The binder covers a largely hydrophobic surface, formed by helices, strands and loops, on a transposase IS204/IS1001/IS1096/IS1165 zinc-finger domain-containing protein from Syntrophobacterales bacterium CG_4_8_14_3_um_filter_49_14. Every structure and outcome here is computed, and none rests on a binding measurement.

Target sequence, possibly a single domain: MQLKTILNRVQKHSSFVYTDVRFVEGDPDEIEIDIRPRRGSRATCSGCGRRGASYDTLPARRFQFVPLWGILVFFVYPMRRVDCRRCGVTVEQVPWAEGKSPITTSYAWFLAG

Starting design, a 69-residue minibinder with two helices joined by a loop: MSHSEEIEELLEELQELMKELQEDFKEFLRENRRKKKRRSKEVKEAIASYVLEFIEMFELYAALLKELQ

Computed backbone of the complex, before any changes:
Amino acid sequence: MQLKTILNRVQKHSSFVYTDVRFVEGDPDEIEIDIRPRRGSRATCSGCGRRGASYDTLPARRFQFVPLWGILVFFVYPMRRVDCRRCGVTVEQVPWAEGKSPITTSYAWFLAG
Amino acid sequence: MSHSEEIEELLEELQELMKELQEDFKEFLRENRRKKKRRSKEVKEAIASYVLEFIEMFELYAALLKELQ
């Protein structure tokens, strides 16, 4: 199985996309990466894990990721609220919100090797 | 070859590509050391592109690890 085939599989199944990237000059320098839901994807209720109808979208927040070679990295994402039939209106569950993103784990494996 | 063995081979290939990208990026940063307070637009865009590529590769690596479970 070729790497190109794997990339296509991951992109097809991802609920989110990276839509922009910005360099912010500073000491240290920063990179901001915009994340948006993939068109057609539904928000996941943080209370029960079911997908639900969109209720609204909150103002964008910055979520810190691990620094890369002296550059600070942030994800910028406007959290959705979901109208969950079981839990009421709740904020969606996203992979990066608690600092234990699968991406952080992958980075740790890369450094160890 | 089993599905697990295929995934492990892909993880090894991805790790090699990530190591190559890391070396390219470190060389780029060294060649473009800040000599003044500001970096050129081209250098800023290149750094942003490198970082985004790393993030996408980390996401792919995590997805492959999940396939092994």

Each mutant is built from and compared with the reference, the best design so far. Residues belong to the binder unless identified as the target's.

What follows from glutamine in place of Arg39 and tyrosine in place of Lys44, which form salt bridges with target Asp29 and Glu25, respectively? The mutant is far less likely to bind, by the model. No reliable complex emerges, possibly because two charges complementing this acidic loop are gone.

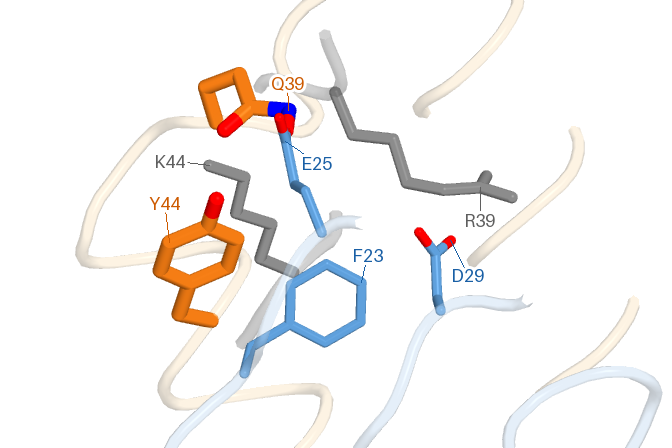
Gln39 and Tyr44 near target Phe23, Glu25 and Asp29, with old side chains gray, new ones orange and target residues blue. Here and below, any dashes link polar atoms that lie close in one sampled model; the description keeps to bonds found in a majority of the models.

How about lysine in place of Arg34, a loop residue without steady target contact, and asparagine in place of Tyr61, which touches target Ser106? Predicted binding becomes less likely. Lys34 reaches target Gly26 and Asp29, but Asn61 has no steady partner and the first helix leaves target Phe110. The lost ring may outweigh the new polar contacts.

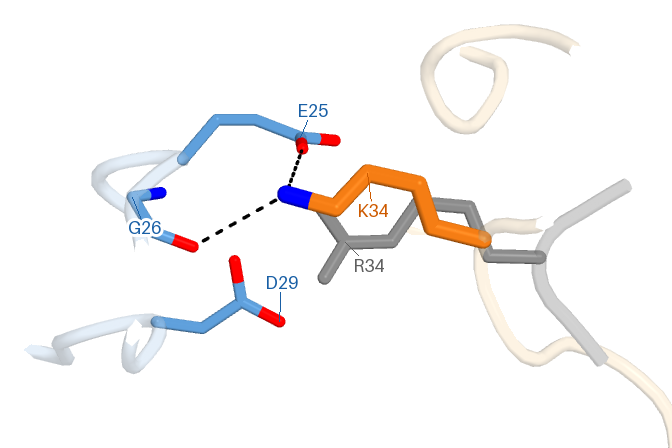
Lysine in place of Arg34, near target Glu25, Gly26 and Asp29.

What if methionine stands in place of Arg39 and glutamine in place of Glu67, the partners of target Asp29 and Arg9? The model makes binding far less likely and finds no convincing pose. Both such failures remove Arg39, suggesting its charge matters, though neither isolates it.

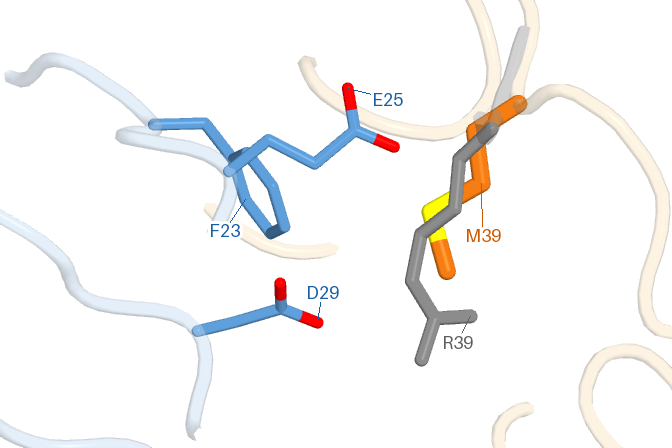
Methionine in place of Arg39, overlaid on the reference pose near target Phe23, Glu25 and Asp29.

What does methionine do in place of both Leu10, against target Ile6, and Leu65, against target Trp109? The computed likelihood of binding hardly moves. Met10 adds target Met1 while Met65 loses steady contact, so the effects may cancel.

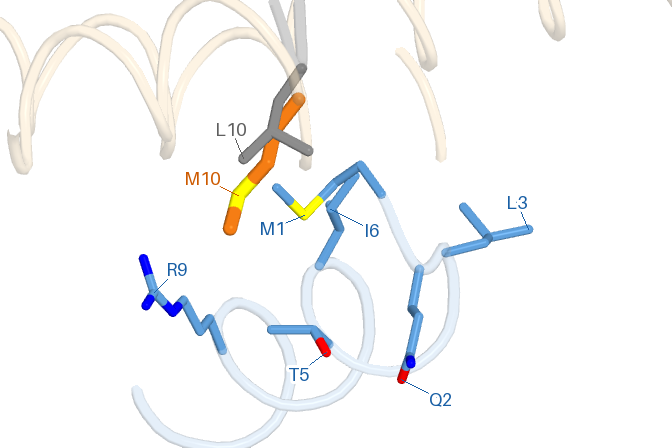
Methionine in place of Leu10, near target Met1 and Ile6.

And methionine in place of Leu65 alone, at target Trp109? This mutant is less likely to bind, by the model. Contacts with target Trp109 and Phe110 are lost. Branched leucine seems to fit better here, and Met10 probably compensated before.

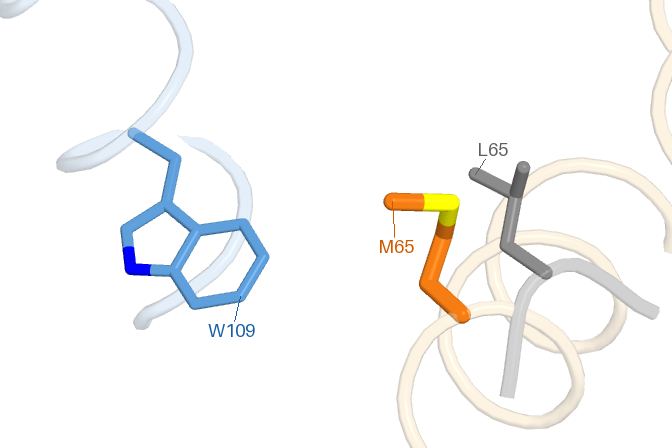
Methionine in place of Leu65, near target Trp109.

What comes of alanine in place of Phe25, which lies against target Trp69 and Ile71 from the first helix? By the model, binding is more likely, and this becomes the reference. Ala25 still touches target Trp69, now joined by Leu29, Tyr50 and Val51, although first-helix contacts with target Phe110 lapse. Removing the ring apparently lets both helices gather around the tryptophan.

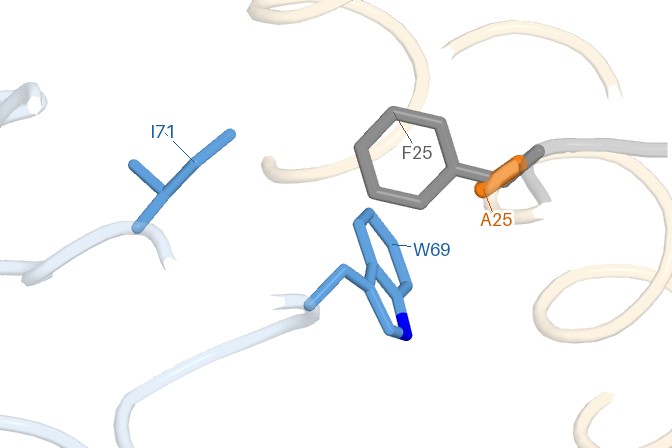
Alanine in place of Phe25, near target Trp69 and Ile71.

How does the design fare with glutamate in place of Ala25, beside target Trp69, and tryptophan in place of Ala63, which grazes target Val10? It is predicted to be far less likely to bind. Both new residues touch those same partners, but Gln22 and Phe54 lose their hydrogen bond and packing, respectively, with target Trp69. Either charge at 25 or bulk at 63 could be responsible.

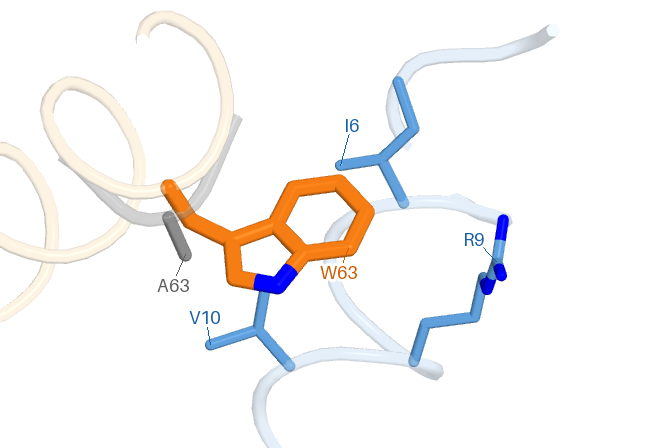
Tryptophan in place of Ala63, near target Ile6, Arg9 and Val10.

What about lysine in place of Ser4, which has no steady contact, and alanine in place of Val51, nestled among target Ile31, Leu68, Trp69 and Val73? The mutant is more likely to bind, by the model, and becomes the reference. The pose shifts: Ala51 keeps only target Ile31, Gln15 reaches target Phe110, and Arg39 takes over from Lys44 in pairing with target Glu25. Lys4 finds no partner, so the smaller residue at 51 is the likelier cause.

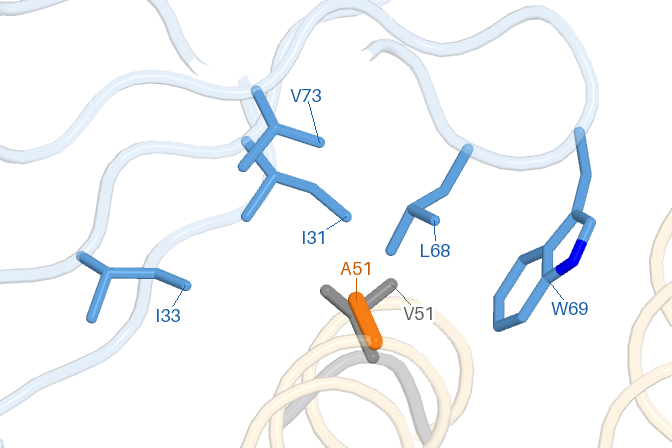
Alanine in place of Val51, near target Ile31, Leu68, Trp69 and Val73.

What happens with leucine in place of Ala51, next to target Ile31? The modelled chance of binding falls. Leu51 adds target Leu68, Trp69 and Ile71, yet contacts elsewhere with target Phe110, Glu25 and Tyr107 are lost. A larger side chain seems to prop the helix away from its better seating.

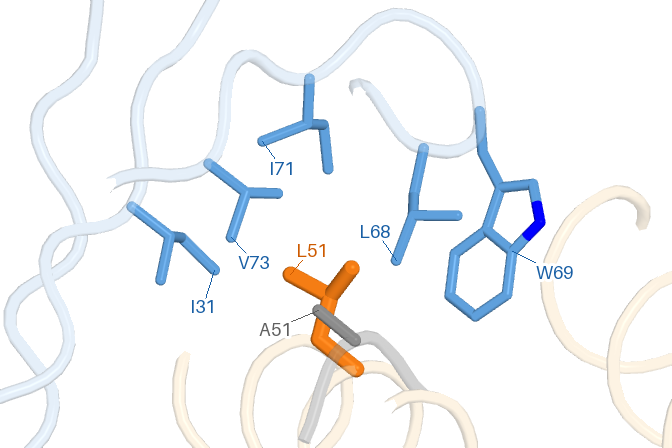
Leucine in place of Ala51, near target Ile31, Leu68, Trp69 and Ile71.

What is the effect of alanine in place of Leu17, which brushes target Leu3, and glutamine in place of Glu56, against target Tyr18? Binding is about equally likely, by the model. Ala17 loses a marginal contact and Gln56 keeps the tyrosine, suggesting that this packing needs no charge.

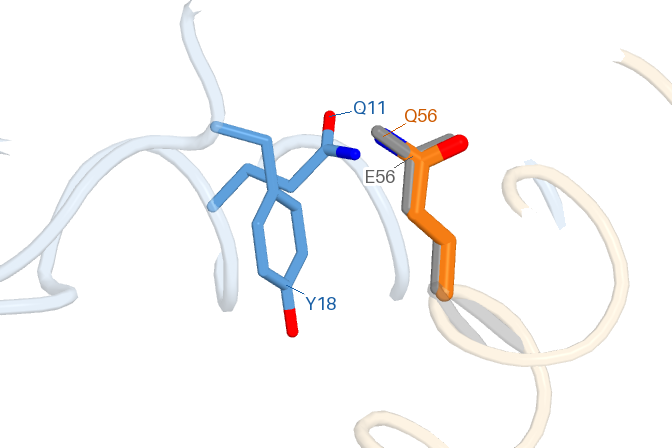
Glutamine in place of Glu56, near target Gln11 and Tyr18.

Where do arginine in place of Glu59, hydrogen-bonded to target Tyr18, and glycine in place of Ala63, just touching target Val10, lead? They give a mutant the model finds less likely to bind. Arg59 keeps the bond and adds target Ser14 and Gly113, but Gly63 loses contact, and Ala51 and Leu52 slip from target Ile31 and Val21. Charge reversal or glycine's weak helix preference might be to blame.

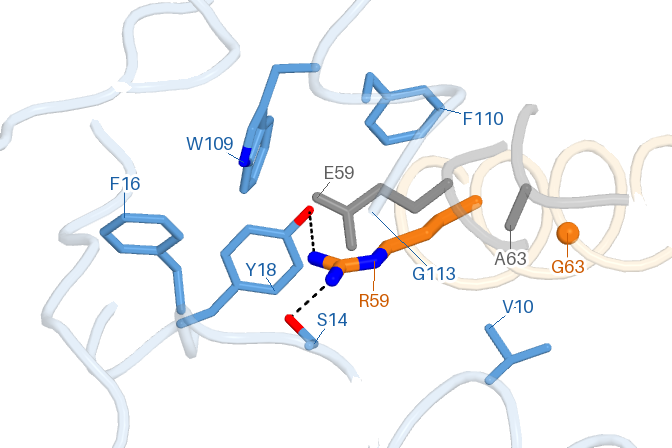
Arg59 and Gly63 near target Val10, Ser14, Tyr18 and Gly113.

What if alanine goes in place of both Leu60, against target Ile6 and Val10, and Leu64, lightly touching target Ile6 and Arg9? Binding is computed to be less likely. Ala60 retains only target Val10 and Ala64 nothing steady, probably leaving this hydrophobic helix too thinly covered.

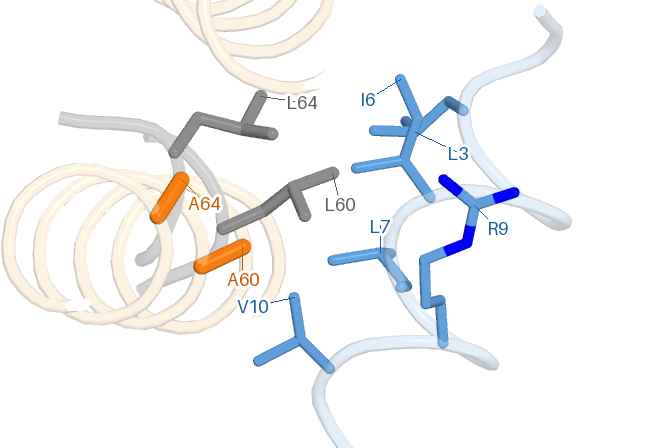
Ala60 and Ala64 near target Ile6, Arg9 and Val10.

How about arginine in place of Lys19, which skims target Phe110, and methionine in place of Glu56, on target Tyr18? The prediction is essentially unchanged. Arg19 remains peripheral, while Met56 keeps the tyrosine and adds target Gln11. Position 56 again looks tolerant.

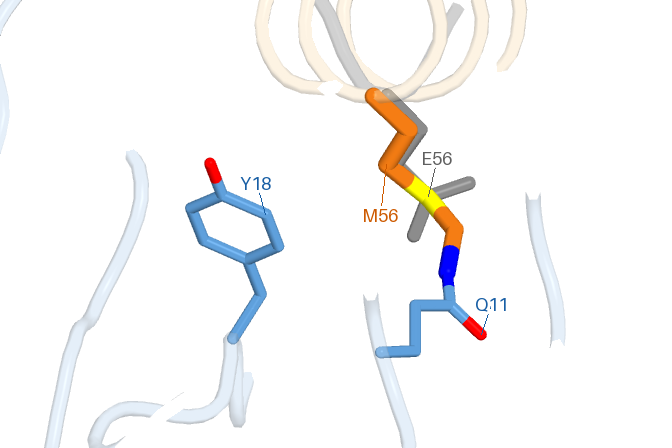
Methionine in place of Glu56, near target Gln11 and Tyr18.

What results from phenylalanine in place of Ile47, which rests on target Phe23? By the model, the mutant is far less likely to bind. Phe47 keeps that contact and adds target Ile71, but Leu29 loses that isoleucine and Arg39 its packing against target Glu25. The ring probably crowds its neighbours.

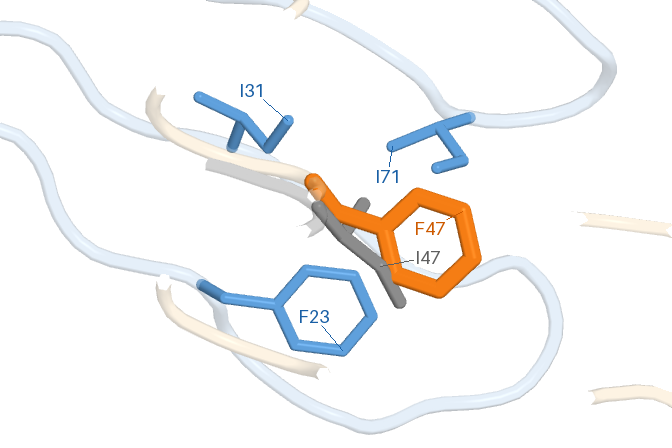
Phenylalanine in place of Ile47, near target Phe23 and Ile71.

What comes of leucine in place of Phe58, among target Ile103, Ser106 and Tyr107, and isoleucine in place of Ala63, at the edge of target Val10? Binding becomes more likely, by the model, and this is the new reference. Leu58 fits against target Phe65, Ile103 and Tyr107, with a backbone hydrogen bond to target Ser106. Ile63 meets target Val10 fully, and Gln15 bonds to the backbone of target Phe110. Medium-sized aliphatic residues plausibly fit these surfaces better, though neither mutation is tested alone.

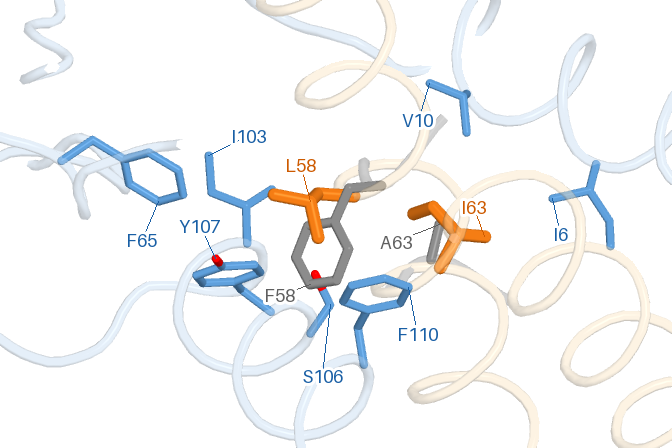
Leu58 and Ile63 near target Val10, Phe65, Ile103, Ser106 and Tyr107.

What about alanine in place of Leu60, on target Ile6 and Leu7, with methionine in place of Leu65, on target Ser106 and Trp109? The model rates binding about as likely as before. Ala60 makes only faint contacts, but Met65 now holds target Trp109. With Ile63 and Leu64 covering the target's first helix, Leu60 may matter less.

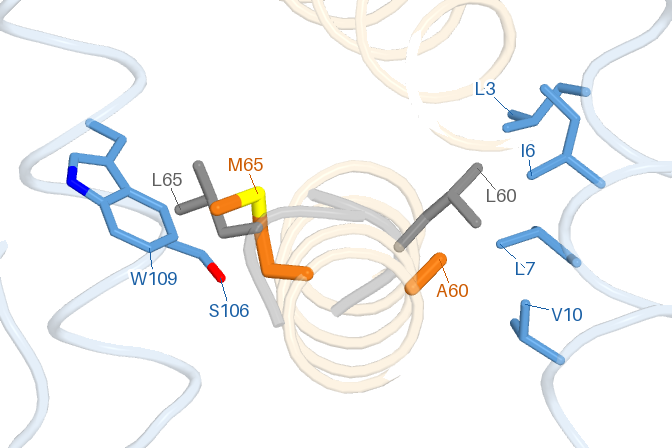
Ala60 and Met65 near target Leu7, Val10, Ser106 and Trp109.

How does arginine in place of Lys19, now against target Phe110, combine with tyrosine in place of Ile47, on target Phe23? This mutant is less likely to bind, by the model. Both contacts persist and Arg19 bonds to the backbone of target Gly113, so the contacts explain little. The earlier mutants at these positions cast suspicion on the ring at 47.

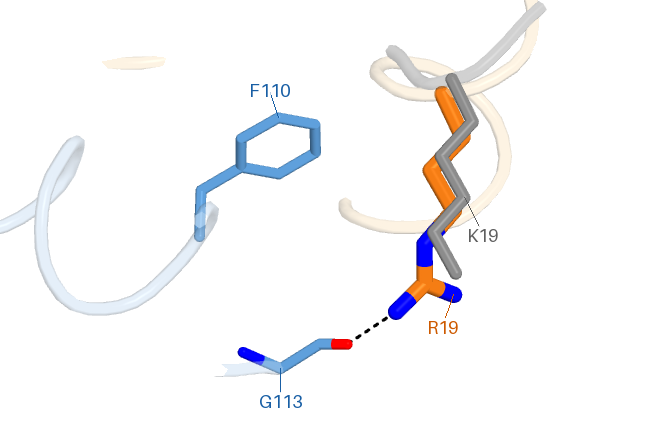
Arginine in place of Lys19, near target Phe110 and Gly113.

What does valine do in place of Ile55, which sits among target Tyr18, Phe65, Leu68 and Phe75? The predicted likelihood of binding stays about level. Val55 keeps target Tyr18 and Phe75 and trades the others for target Ile33, so either branched residue seems adequate.

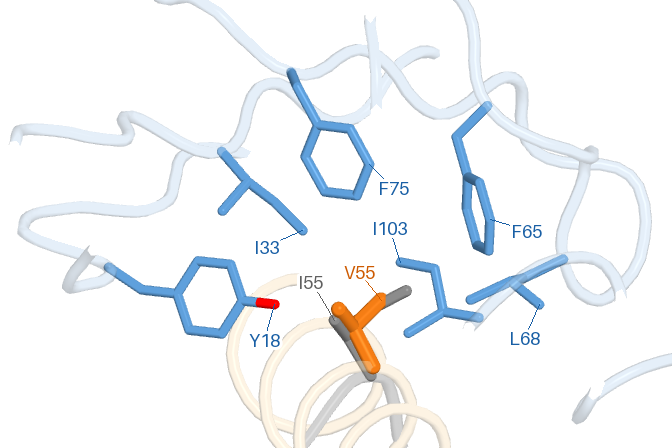
Valine in place of Ile55, near target Tyr18, Ile33 and Phe75.

The best design carries Lys4, Ala25, Ala51, Leu58 and Ile63. It has a confidently predicted interface and, by the model, is far more likely to bind than the starting design.

Final sequence: MSHKEEIEELLEELQELMKELQEDAKEFLRENRRKKKRRSKEVKEAIASYALEFIEMLELYAILLKELQ

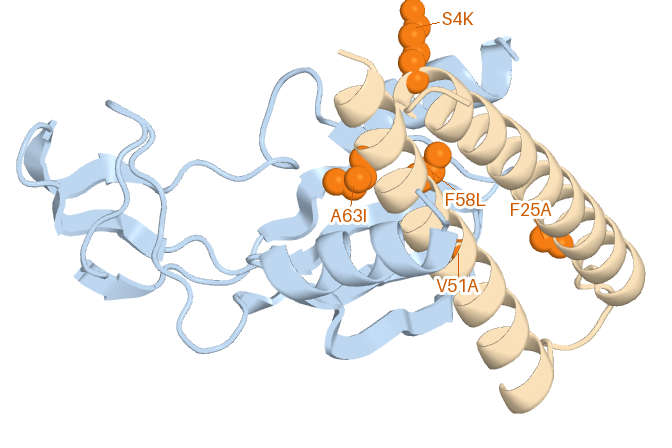
The final complex, with the target pale blue, the binder pale orange and side chains that differ from the start as orange spheres.

The predictions favor a hydrophobic second helix sized to fit the target. Ile47 meets target Phe23, Leu52 and a branched residue at 55 cover the strands, and Phe54 lies against target Leu68 and Trp69. Leu58 near target Ile103 and Ile63 at target Val10 are favored as a pair. Alanines at 25 and 51 appear to let the helices settle around target Trp69.

At the edges, the predictions support keeping Arg39 for target Glu25 and Asp29, Glu59 for target Tyr18, Tyr61 and Leu65 near target Ser106 and Trp109, and some hydrophobic cover for target Ile6, although most of this evidence comes from paired mutations. Position 56 accepts varied side chains. The predictions argue against aromatic rings at 25 and 47, leucine at 51, and combining glutamate at 25 with tryptophan at 63. On this surface, extra local contacts can cost the fit of the whole binder.